Researcher: The target is a thioesterase domain-containing protein from Betaproteobacteria: MKHLQAELAQPKQDFFGTHIPLMQHLGLQTVSSTEQEVITFLPWQACNANSRADVHGGTLMAILDFTLSAAARAQRPGSGMATIDMNSQFLLPARGDVWFKAQCLYLEGDTAYCEGGGYDEKERLLVKAAATFRVVRGS

The starting antibody Fv, numbered sequentially along its heavy (H:) and light (L:) chains, is: VH: QVQLVQSGAEVKKPGASVKVSCKAFGYNFTIFAIHWVRQAPGQGLEWVGWISHNGRETNYAQKFQGRVTMTRDTSISTAYMELSRLRSDDTAVYYCARLIPADPFLDIWGQGTMVTVSS VL: DIQMTQSPSSVSASVGDRVTIACRASESIDNKLNWYQQRPGKAPQLLIYAASTLQSGVPSRFSGSGSGTDFTLTINSLQPEDFATYYCQQSYGLPYTFGGGTKLEIK

Structure prediction before any mutation:
């Protein structure tokens, strides 16, 4: 209860114009968002690690879901995105800080397709993802 | 108004050292690596080295190995390049630049610092 | 080290002309090639990254193409402000290396 209450009392963070409690909890930092690409950054933290001290695969997937959806939202500012599907491939261990990049490759009507990945400081591809989103009306 | 602002011009004698500063504004300095590139008068661009986003890793071009040290101070959002045992052929404009990862490129450059080495 | 060969070393052209600058890598660098513009007395500025992606705010008269070892920067409808030196640069591996530059002079 005390841990949950402390988290709820934290100041809100903005993630490309939107408050996302999960991204704040995971420690994500936004870097840039353009129509061509979105970049985010996840500093390594023990609370996001697996038993080997690598960044947990679930954490990487959560950040990729946000980062890919942000790439779609950059094509339709003011819209929200609901994930239809996402797949990921884990290629190398994420042993430290991770940079994520995503691009919206296709947007027709209310459907967006995005691809992206996570990279280490040596530019090695650690994880890649592709996802489809439904464009929804913004609040 | 993302920018990198460098320290002013320096005139040094052979054998001395110079320390150039590069202060970041308008972005989170702790996320991005800093690269250093120099340009001798009338010449092209030459890569000197880089320091990682957290300062734990550096890499220097072979010709500068043993003479250059790159550091950063996150509390004041500033990167430094120190070049020792200066020679006349070290006379150049020294630039710092921010690396954008994934498809690496140098998107924001400092204004440059002229270092003149003369006897 | 990956060597970058840039040609021509200089070109003289008129406003409105189309100019093409070539850059060749000594080994494959995939699409990890960037183009920079340097006006006299100024720092370099990014024009193109990943071989063909225009940096935000760069006029559409600039375009890049190529992959592997052979790359091209094209400037359509040359303008007076395009008088500058242009550099290619590979970011495939350290040390990063630059082409020798192409000085563009407006007639």
């Amino acid at each position: 209860m005390k841990h949950l209450q402390a988290e709820l009392a934290q100041p809100k963070q903005d993630f490309f114009g939107t408050h996302i409690p999960l991204m704040q909890h995971l420690g994500l930092q936004t870097v840039s968002s353009t129509e061509q690409e979105v970049i985010t950054f996840l500093p390594w933290q023990a609370c996001n690690a697996n038993s080997r001290a690598d960044v947990h695969g679930g954490t990487l997937m959560a950040i990729l879901d946000f980062t890919l959806s942000a790439a779609a939202r950059a094509q339709r500012p003011g819209s929200g995105m609901a994930t239809i599907d996402m797949n990921s491939q884990f290629l190398l261990p994420a042993r430290g800080d991770v940079w994520f990049k995503a691009q919206c490759l296709y947007l027709e009507g209310d459907t967006a397709y995005c691809e992206g990945g996570g990279y280490d400081e040596k530019e090695r591809l650690l994880v890649k993802a592709a996802a489809t989103f439904r464009v929804v009306r913004g609040s | 108004q993302v920018q990198l602002v460098q320290s002013g011009a320096e005139v040094k004698k052979p054998g001395a050292s110079v320390k150039v500063s590069c202060k970041a504004f308008g972005y989170n300095f702790t996320i991005f690596a800093i690269h250093w590139v120099r340009q001798a008068p009338g010449q092209g661009l030459e890569w000197v080295g880089w320091i990682s986003h957290n300062g734990r890793e550096t890499n220097y071009a072979q010709k500068f190995q043993g003479r250059v040290t790159m550091t950063r101070d996150t509390s004041i959002s500033t990167a430094y390049m120190e070049l020792s045992r200066l020679r006349s052929d070290d006379t150049a404009v020294y630039y710092c630049a921010r690396l954008i990862p994934a498809d690496p490129f140098l998107d924001i450059w400092g204004q440059g610092t002229m270092v003149t080495v003369s006897s | 080290d990956i060597q970058m060969t840039q040609s021509p070393s200089s070109v003289s052209a008129s406003v409105g002309d189309r100019v093409t600058i070539a850059c060749r890598a000594s080994e494959s660098i995939d699409n990890k090639l960037n183009w920079y513009q340097q006006r006299p007395g100024k720092a370099p500025q990014l024009l193109i990254y990943a071989a063909s992606t225009l940096q935000s705010g760069v006029p559409s008269r600039f375009s890049g193409s190529g992959s592997g070892t052979d790359f091209t920067l094209t400037i359509n409808s040359l303008q007076p402000e395009d008088f500058a030196t242009y550099y290619c640069q590979q970011s495939y591996g350290l040390p990063y290396t630059f082409g020798g530059g192409t000085k563009l002079e407006i007639k």

Modeller: All structures and effects on binding here are computed predictions, not measurements.

Researcher: The first mutant combines H:A102Q and L:L54S. H:A102 rests against target residues K101 and Y119 and makes a backbone hydrogen bond to E123, while L:L54 grazes the target's Q36. What happens?

Modeller: The pair is predicted to be very harmful, so the start remains the working design. No reliable binding arrangement emerges. Glutamine may be too large for alanine's place, though the two changes cannot be separated.

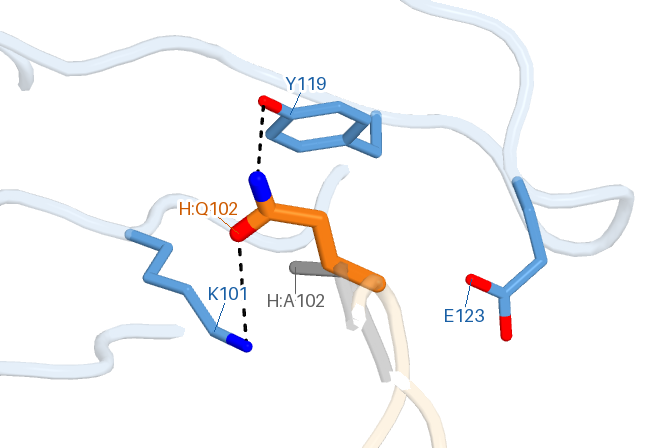
H:A102Q beside target K101, Y119 and E123, with the old side chain gray, the new one orange and target residues blue. Here and below, any dashes link polar atoms that lie close in one sampled model; a bond that most other predictions lack is treated as absent in the text.

Researcher: What about H:I100M in CDR-H3? The isoleucine only brushes target E37 and I39.

Modeller: That is predicted to be helpful, and it enters the working design. Methionine settles against I39, and L:T53 gains contact with target Q36. The longer, flexible side chain probably reaches a hydrophobic spot on the strand that branched isoleucine cannot cover.

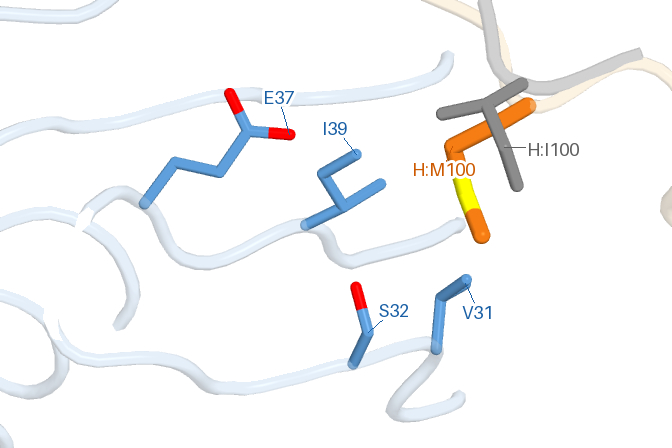
H:I100M with target V31, S32, E37 and I39.

Researcher: Next come H:E57Y and H:P104A. H:E57 forms a salt bridge with target K122 but lies near the negative E121, and H:P104 leans on E123.

Modeller: Together they are predicted to be helpful, and both carry forward. Tyrosine lies against E121 and K122, while alanine keeps the E123 contact. Relief of charge repulsion may outweigh the lost salt bridge, but neither change can take the credit alone.

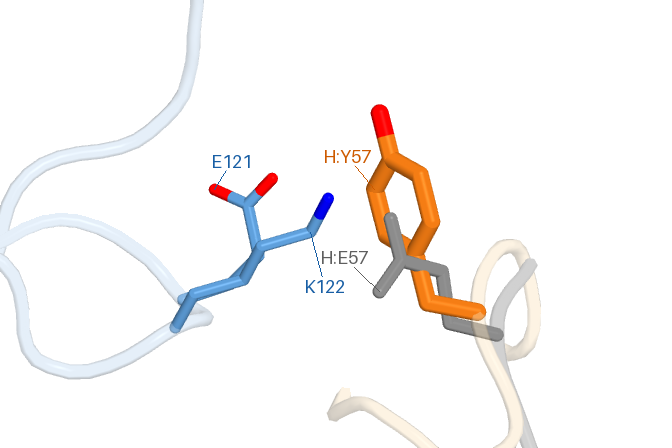
H:E57Y with target E121 and K122.

Researcher: And if H:Y57R replaces that tyrosine against target E121 and K122?

Modeller: Arginine is predicted to be harmful, so tyrosine stays. It touches E121 and forms a salt bridge with it, but brings positive charge close to K122. With opposite charges adjacent on this loop, a long charged side chain seems to attract one while repelling the other.

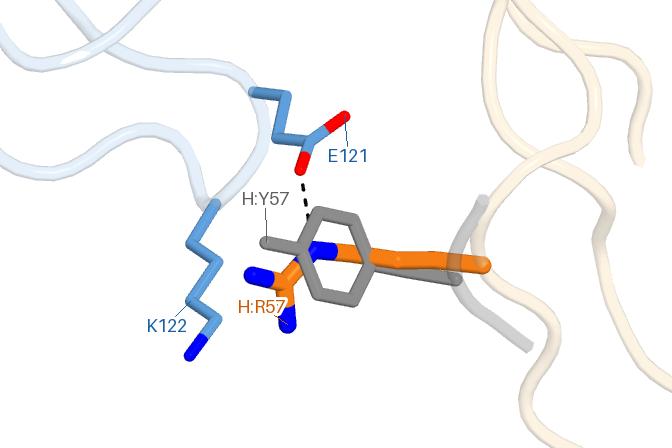
H:Y57R next to target E121 and K122.

Researcher: How about H:H53L with H:A102V? The histidine hydrogen-bonds to target D97 and contacts W99, and the alanine sits by K101, Y119 and E123.

Modeller: This mutant is predicted to be very harmful and is set aside. It has no dependable pose to inspect. Leucine cannot make histidine's hydrogen bond, and branched valine may crowd alanine's site, so either could be responsible.

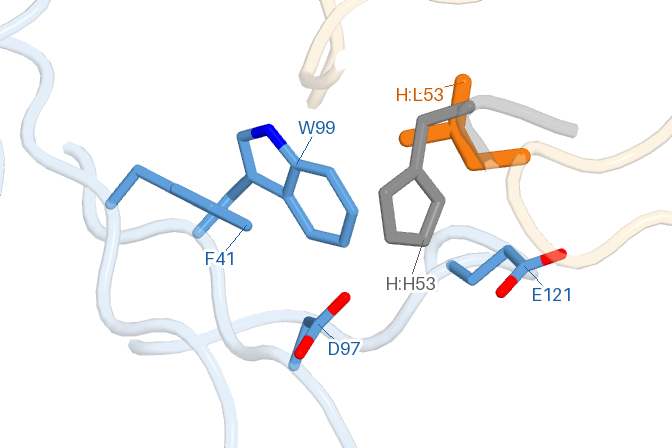
H:H53L among target F41, D97, W99 and E121.

Researcher: Take H:P101N with H:A102Y. The proline lies against target W99, beside the alanine on K101 and Y119.

Modeller: The prediction is again strongly harmful, leaving the working design as it is. The antibody cannot be placed with confidence. Losing proline's rigidity, adding a large ring, or both might disturb the fit of CDR-H3.

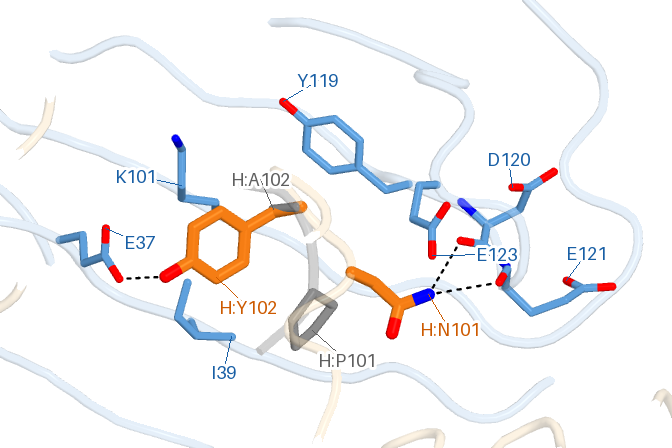
H:P101N and H:A102Y with target residues including K101, Y119 and E123.

Researcher: Suppose H:H53L is paired with L:T53Q instead. The heavy-chain histidine meets target D97 and W99, and the light-chain threonine meets Q36.

Modeller: That too is predicted to be very harmful, and neither change is kept. There is no trustworthy pose. Leucine falls under suspicion because both mutants containing it fare badly, although each has a second change.

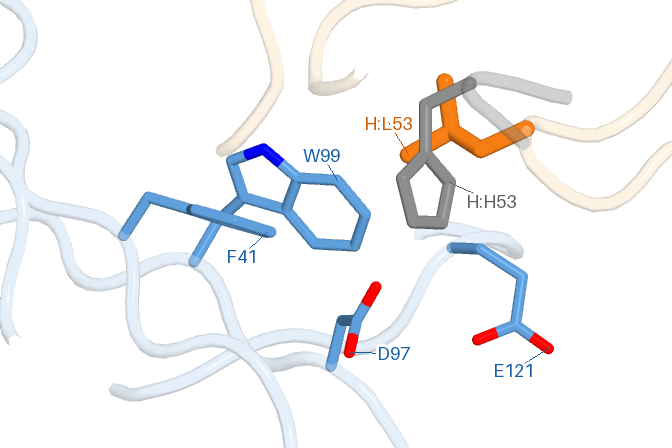
H:H53L laid onto the earlier design's pose, near target F41, D97, W99 and E121.

Researcher: What does H:P101N do alone, replacing the proline on target W99?

Modeller: Even alone it is predicted to be very harmful, so proline stays. No convincing complex forms, even with H:A102 intact. Proline probably holds the loop in shape while offering the tryptophan a nonpolar face, and asparagine is poorly suited to either job.

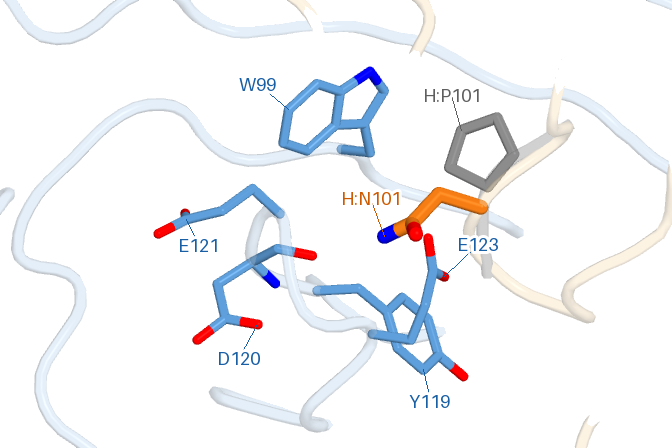
H:P101N laid onto the earlier design's pose, near target W99, Y119, D120, E121 and E123.

Researcher: Now consider H:A33G and H:Y57D. The alanine has no consistent target contact, and the tyrosine covers E121 and K122.

Modeller: The pair is predicted to be harmless, with no real gain, and is not adopted. Aspartate forms a salt bridge with K122, perhaps being short enough to avoid repelling E121. Glycine skims E121, which gains contact with H:W50 and hydrogen bonds with H:H53. Lost packing may offset this: H:D103 on K101, L:Y49 on E37 and L:T53 on Q36.

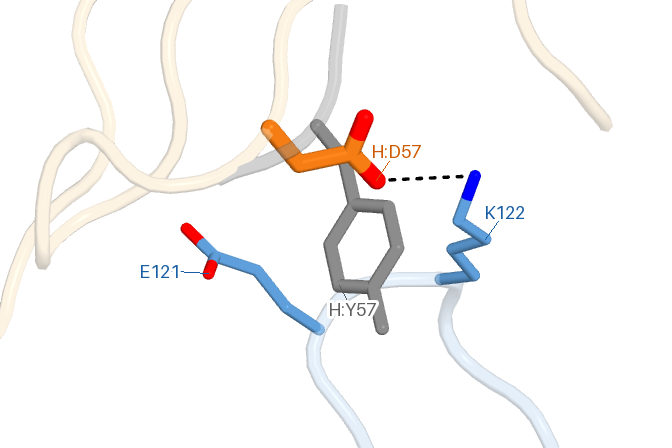
H:Y57D with target E121 and K122.

Researcher: H:N28 hydrogen-bonds to target Q29. What comes of lengthening it with H:N28Q?

Modeller: Predicted binding is about the same, so the change is harmless, and the working design keeps asparagine. Glutamine only brushes Q29 and T30, which suggests that the hydrogen bond contributes little.

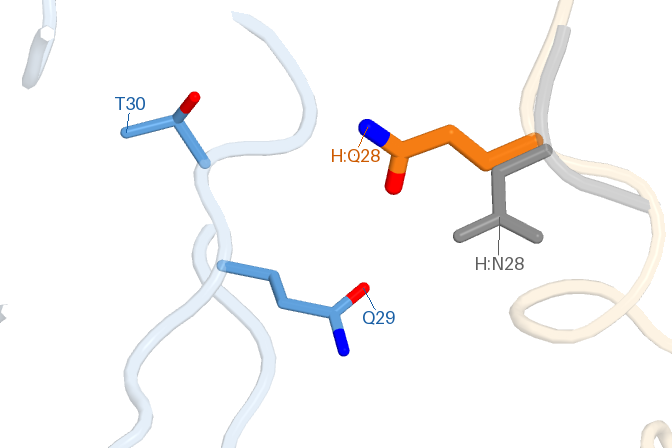
H:N28Q beside target Q29 and T30.

Researcher: What about H:L99R with H:F105R? The leucine hardly reaches target E123, and the phenylalanine just grazes E37.

Modeller: These are predicted to be helpful, and both join the working design. H:R99 lies against E123, forms a salt bridge with it and hydrogen-bonds to the E121 backbone. H:R105 forms a salt bridge with E37. Long, positive side chains likely suit these acidic spots better than hydrophobic ones, though their separate shares are unknown.

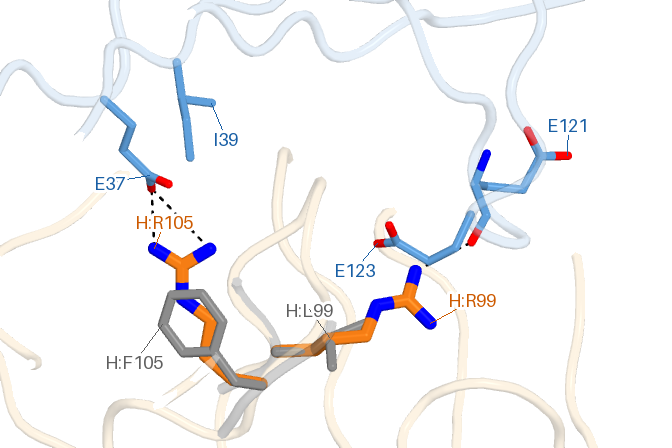
H:L99R and H:F105R with target E37, I39, E121 and E123.

Researcher: Then there is H:N28S with H:A104R. The asparagine bonds to target Q29, and the alanine rests on E123.

Modeller: The combination is predicted to be very harmful and is dropped. Arginine gains a salt bridge with E123 and a hydrogen bond to its backbone, while serine scarcely meets Q29. H:P101 replaces H:M100 against I39, hinting at a shifted loop, but the contacts do not clearly explain so large a loss.

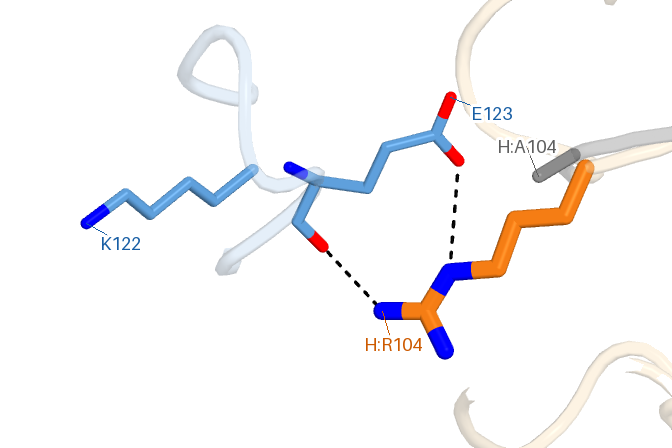
H:A104R beside target K122 and E123.

Researcher: And H:N28S with H:A104D, starting from the same contacts with target Q29 and E123?

Modeller: It is also predicted to be very harmful, so the working design stands. Serine again only skims Q29, and aspartate puts negative charge near E123. H:M100 loses I39 and L:T53 loses Q36, although H:H53 gains F41. Since the Q29 bond seemed dispensable, I suspect position 104 tolerates charge or bulk poorly, but the shared serine could contribute.

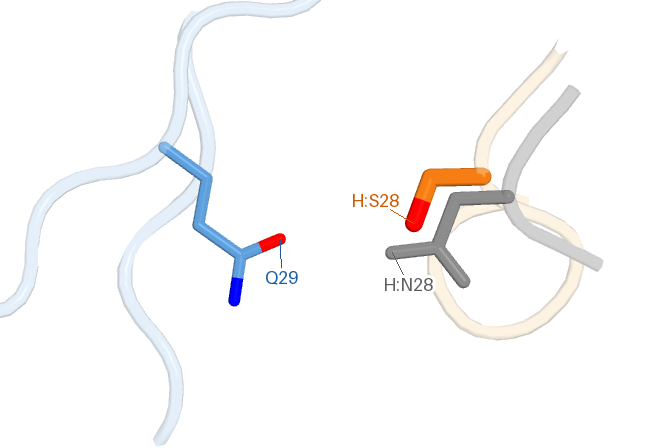
H:N28S beside target Q29.

Researcher: How does H:H53M fare alone, given histidine's hydrogen bond to target D97 and its contact with W99?

Modeller: Methionine is predicted to be very harmful, and histidine is retained. It touches F41, D97 and W99 without the hydrogen bond. H:I31 also loses its backbone bond to W99, while H:Y57 no longer packs against K122, nor H:R99 against E123. Histidine's polar ring may position the surrounding loops, which would fit the leucine mutants too.

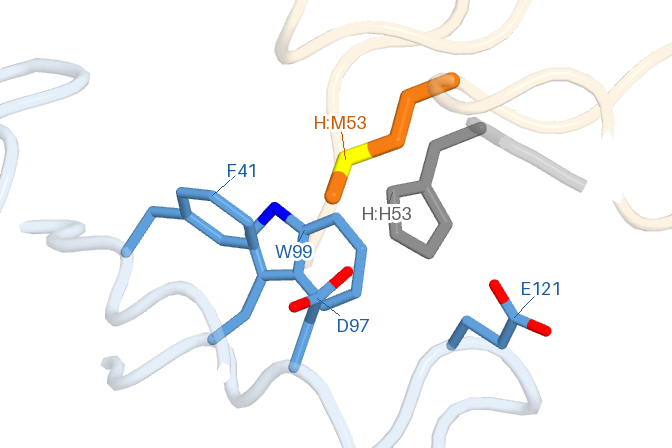
H:H53M among target F41, D97, W99 and E121.

Researcher: What about H:A102W alone, where alanine meets target K101 and Y119 and bonds through its backbone to E123?

Modeller: A strongly harmful effect is predicted, so alanine stays. Tryptophan spreads over I39, W99, K101, Y119 and E123, but the backbone bond disappears. So do H:R99's bond to E121 and H:M100's contact with I39. New contacts from H:I31 to Q29 and H:H53 to F41 do not compensate. Bulk probably displaces the loop, consistent with the glutamine, valine and tyrosine mutants.

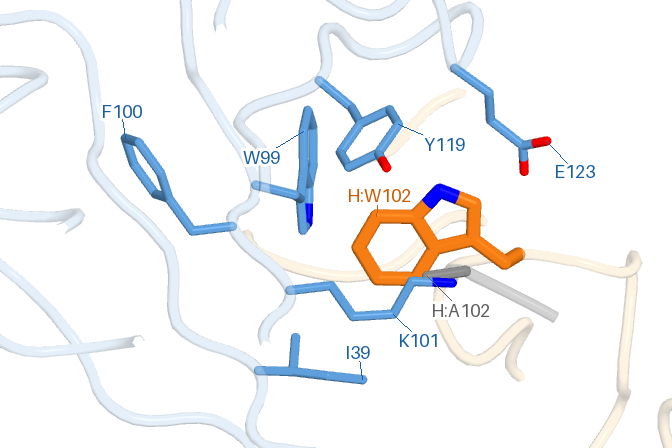
H:A102W with the old binder laid onto the new pose, near target I39, W99, K101, Y119 and E123.

Researcher: Which design is best overall?

Modeller: The working design carrying H:E57Y, H:L99R, H:I100M, H:P104A and H:F105R. Its predicted binding is far better than the start's, and its interface is modelled with confidence. Its sequence is: VH: QVQLVQSGAEVKKPGASVKVSCKAFGYNFTIFAIHWVRQAPGQGLEWVGWISHNGRYTNYAQKFQGRVTMTRDTSISTAYMELSRLRSDDTAVYYCARRMPADARLDIWGQGTMVTVSS VL: DIQMTQSPSSVSASVGDRVTIACRASESIDNKLNWYQQRPGKAPQLLIYAASTLQSGVPSRFSGSGSGTDFTLTINSLQPEDFATYYCQQSYGLPYTFGGGTKLEIK

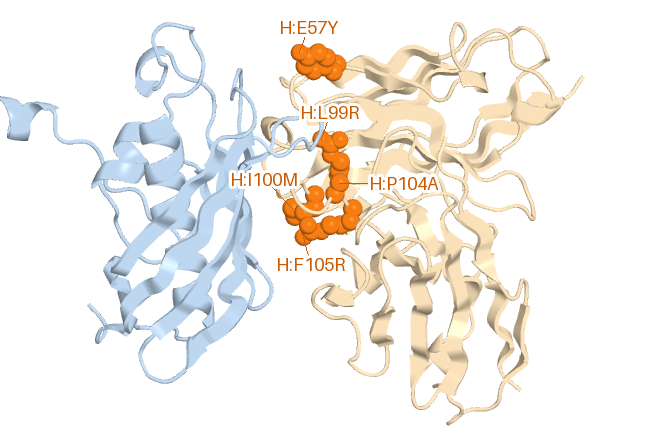
The final complex, with the target pale blue, the binder pale orange and side chains that differ from the start as orange spheres.

Researcher: What does this target want from a binder?

Modeller: The predictions favor a compact CDR-H3 tip against the target's strands, with proline at H:101 on W99, alanine at H:102 by K101 and Y119, and methionine at H:100 reaching I39. They also favor a hydrogen-bonding histidine at H:53 facing D97. H:I31 on F41, H:F32 on V31 and the salt bridge from H:D103 to K101 add to the interface, though none is varied.

Around that core, the predictions favor arginines at H:99 and H:105 for E123 and E37, and tyrosine at H:57 with alanine at H:104, each adopted as a pair. They disfavor enlarging H:102, swapping H:P101 for asparagine, making H:53 hydrophobic, placing arginine at H:57 and, less certainly, charging H:104. An added contact or salt bridge is unlikely to help if it unsettles the core.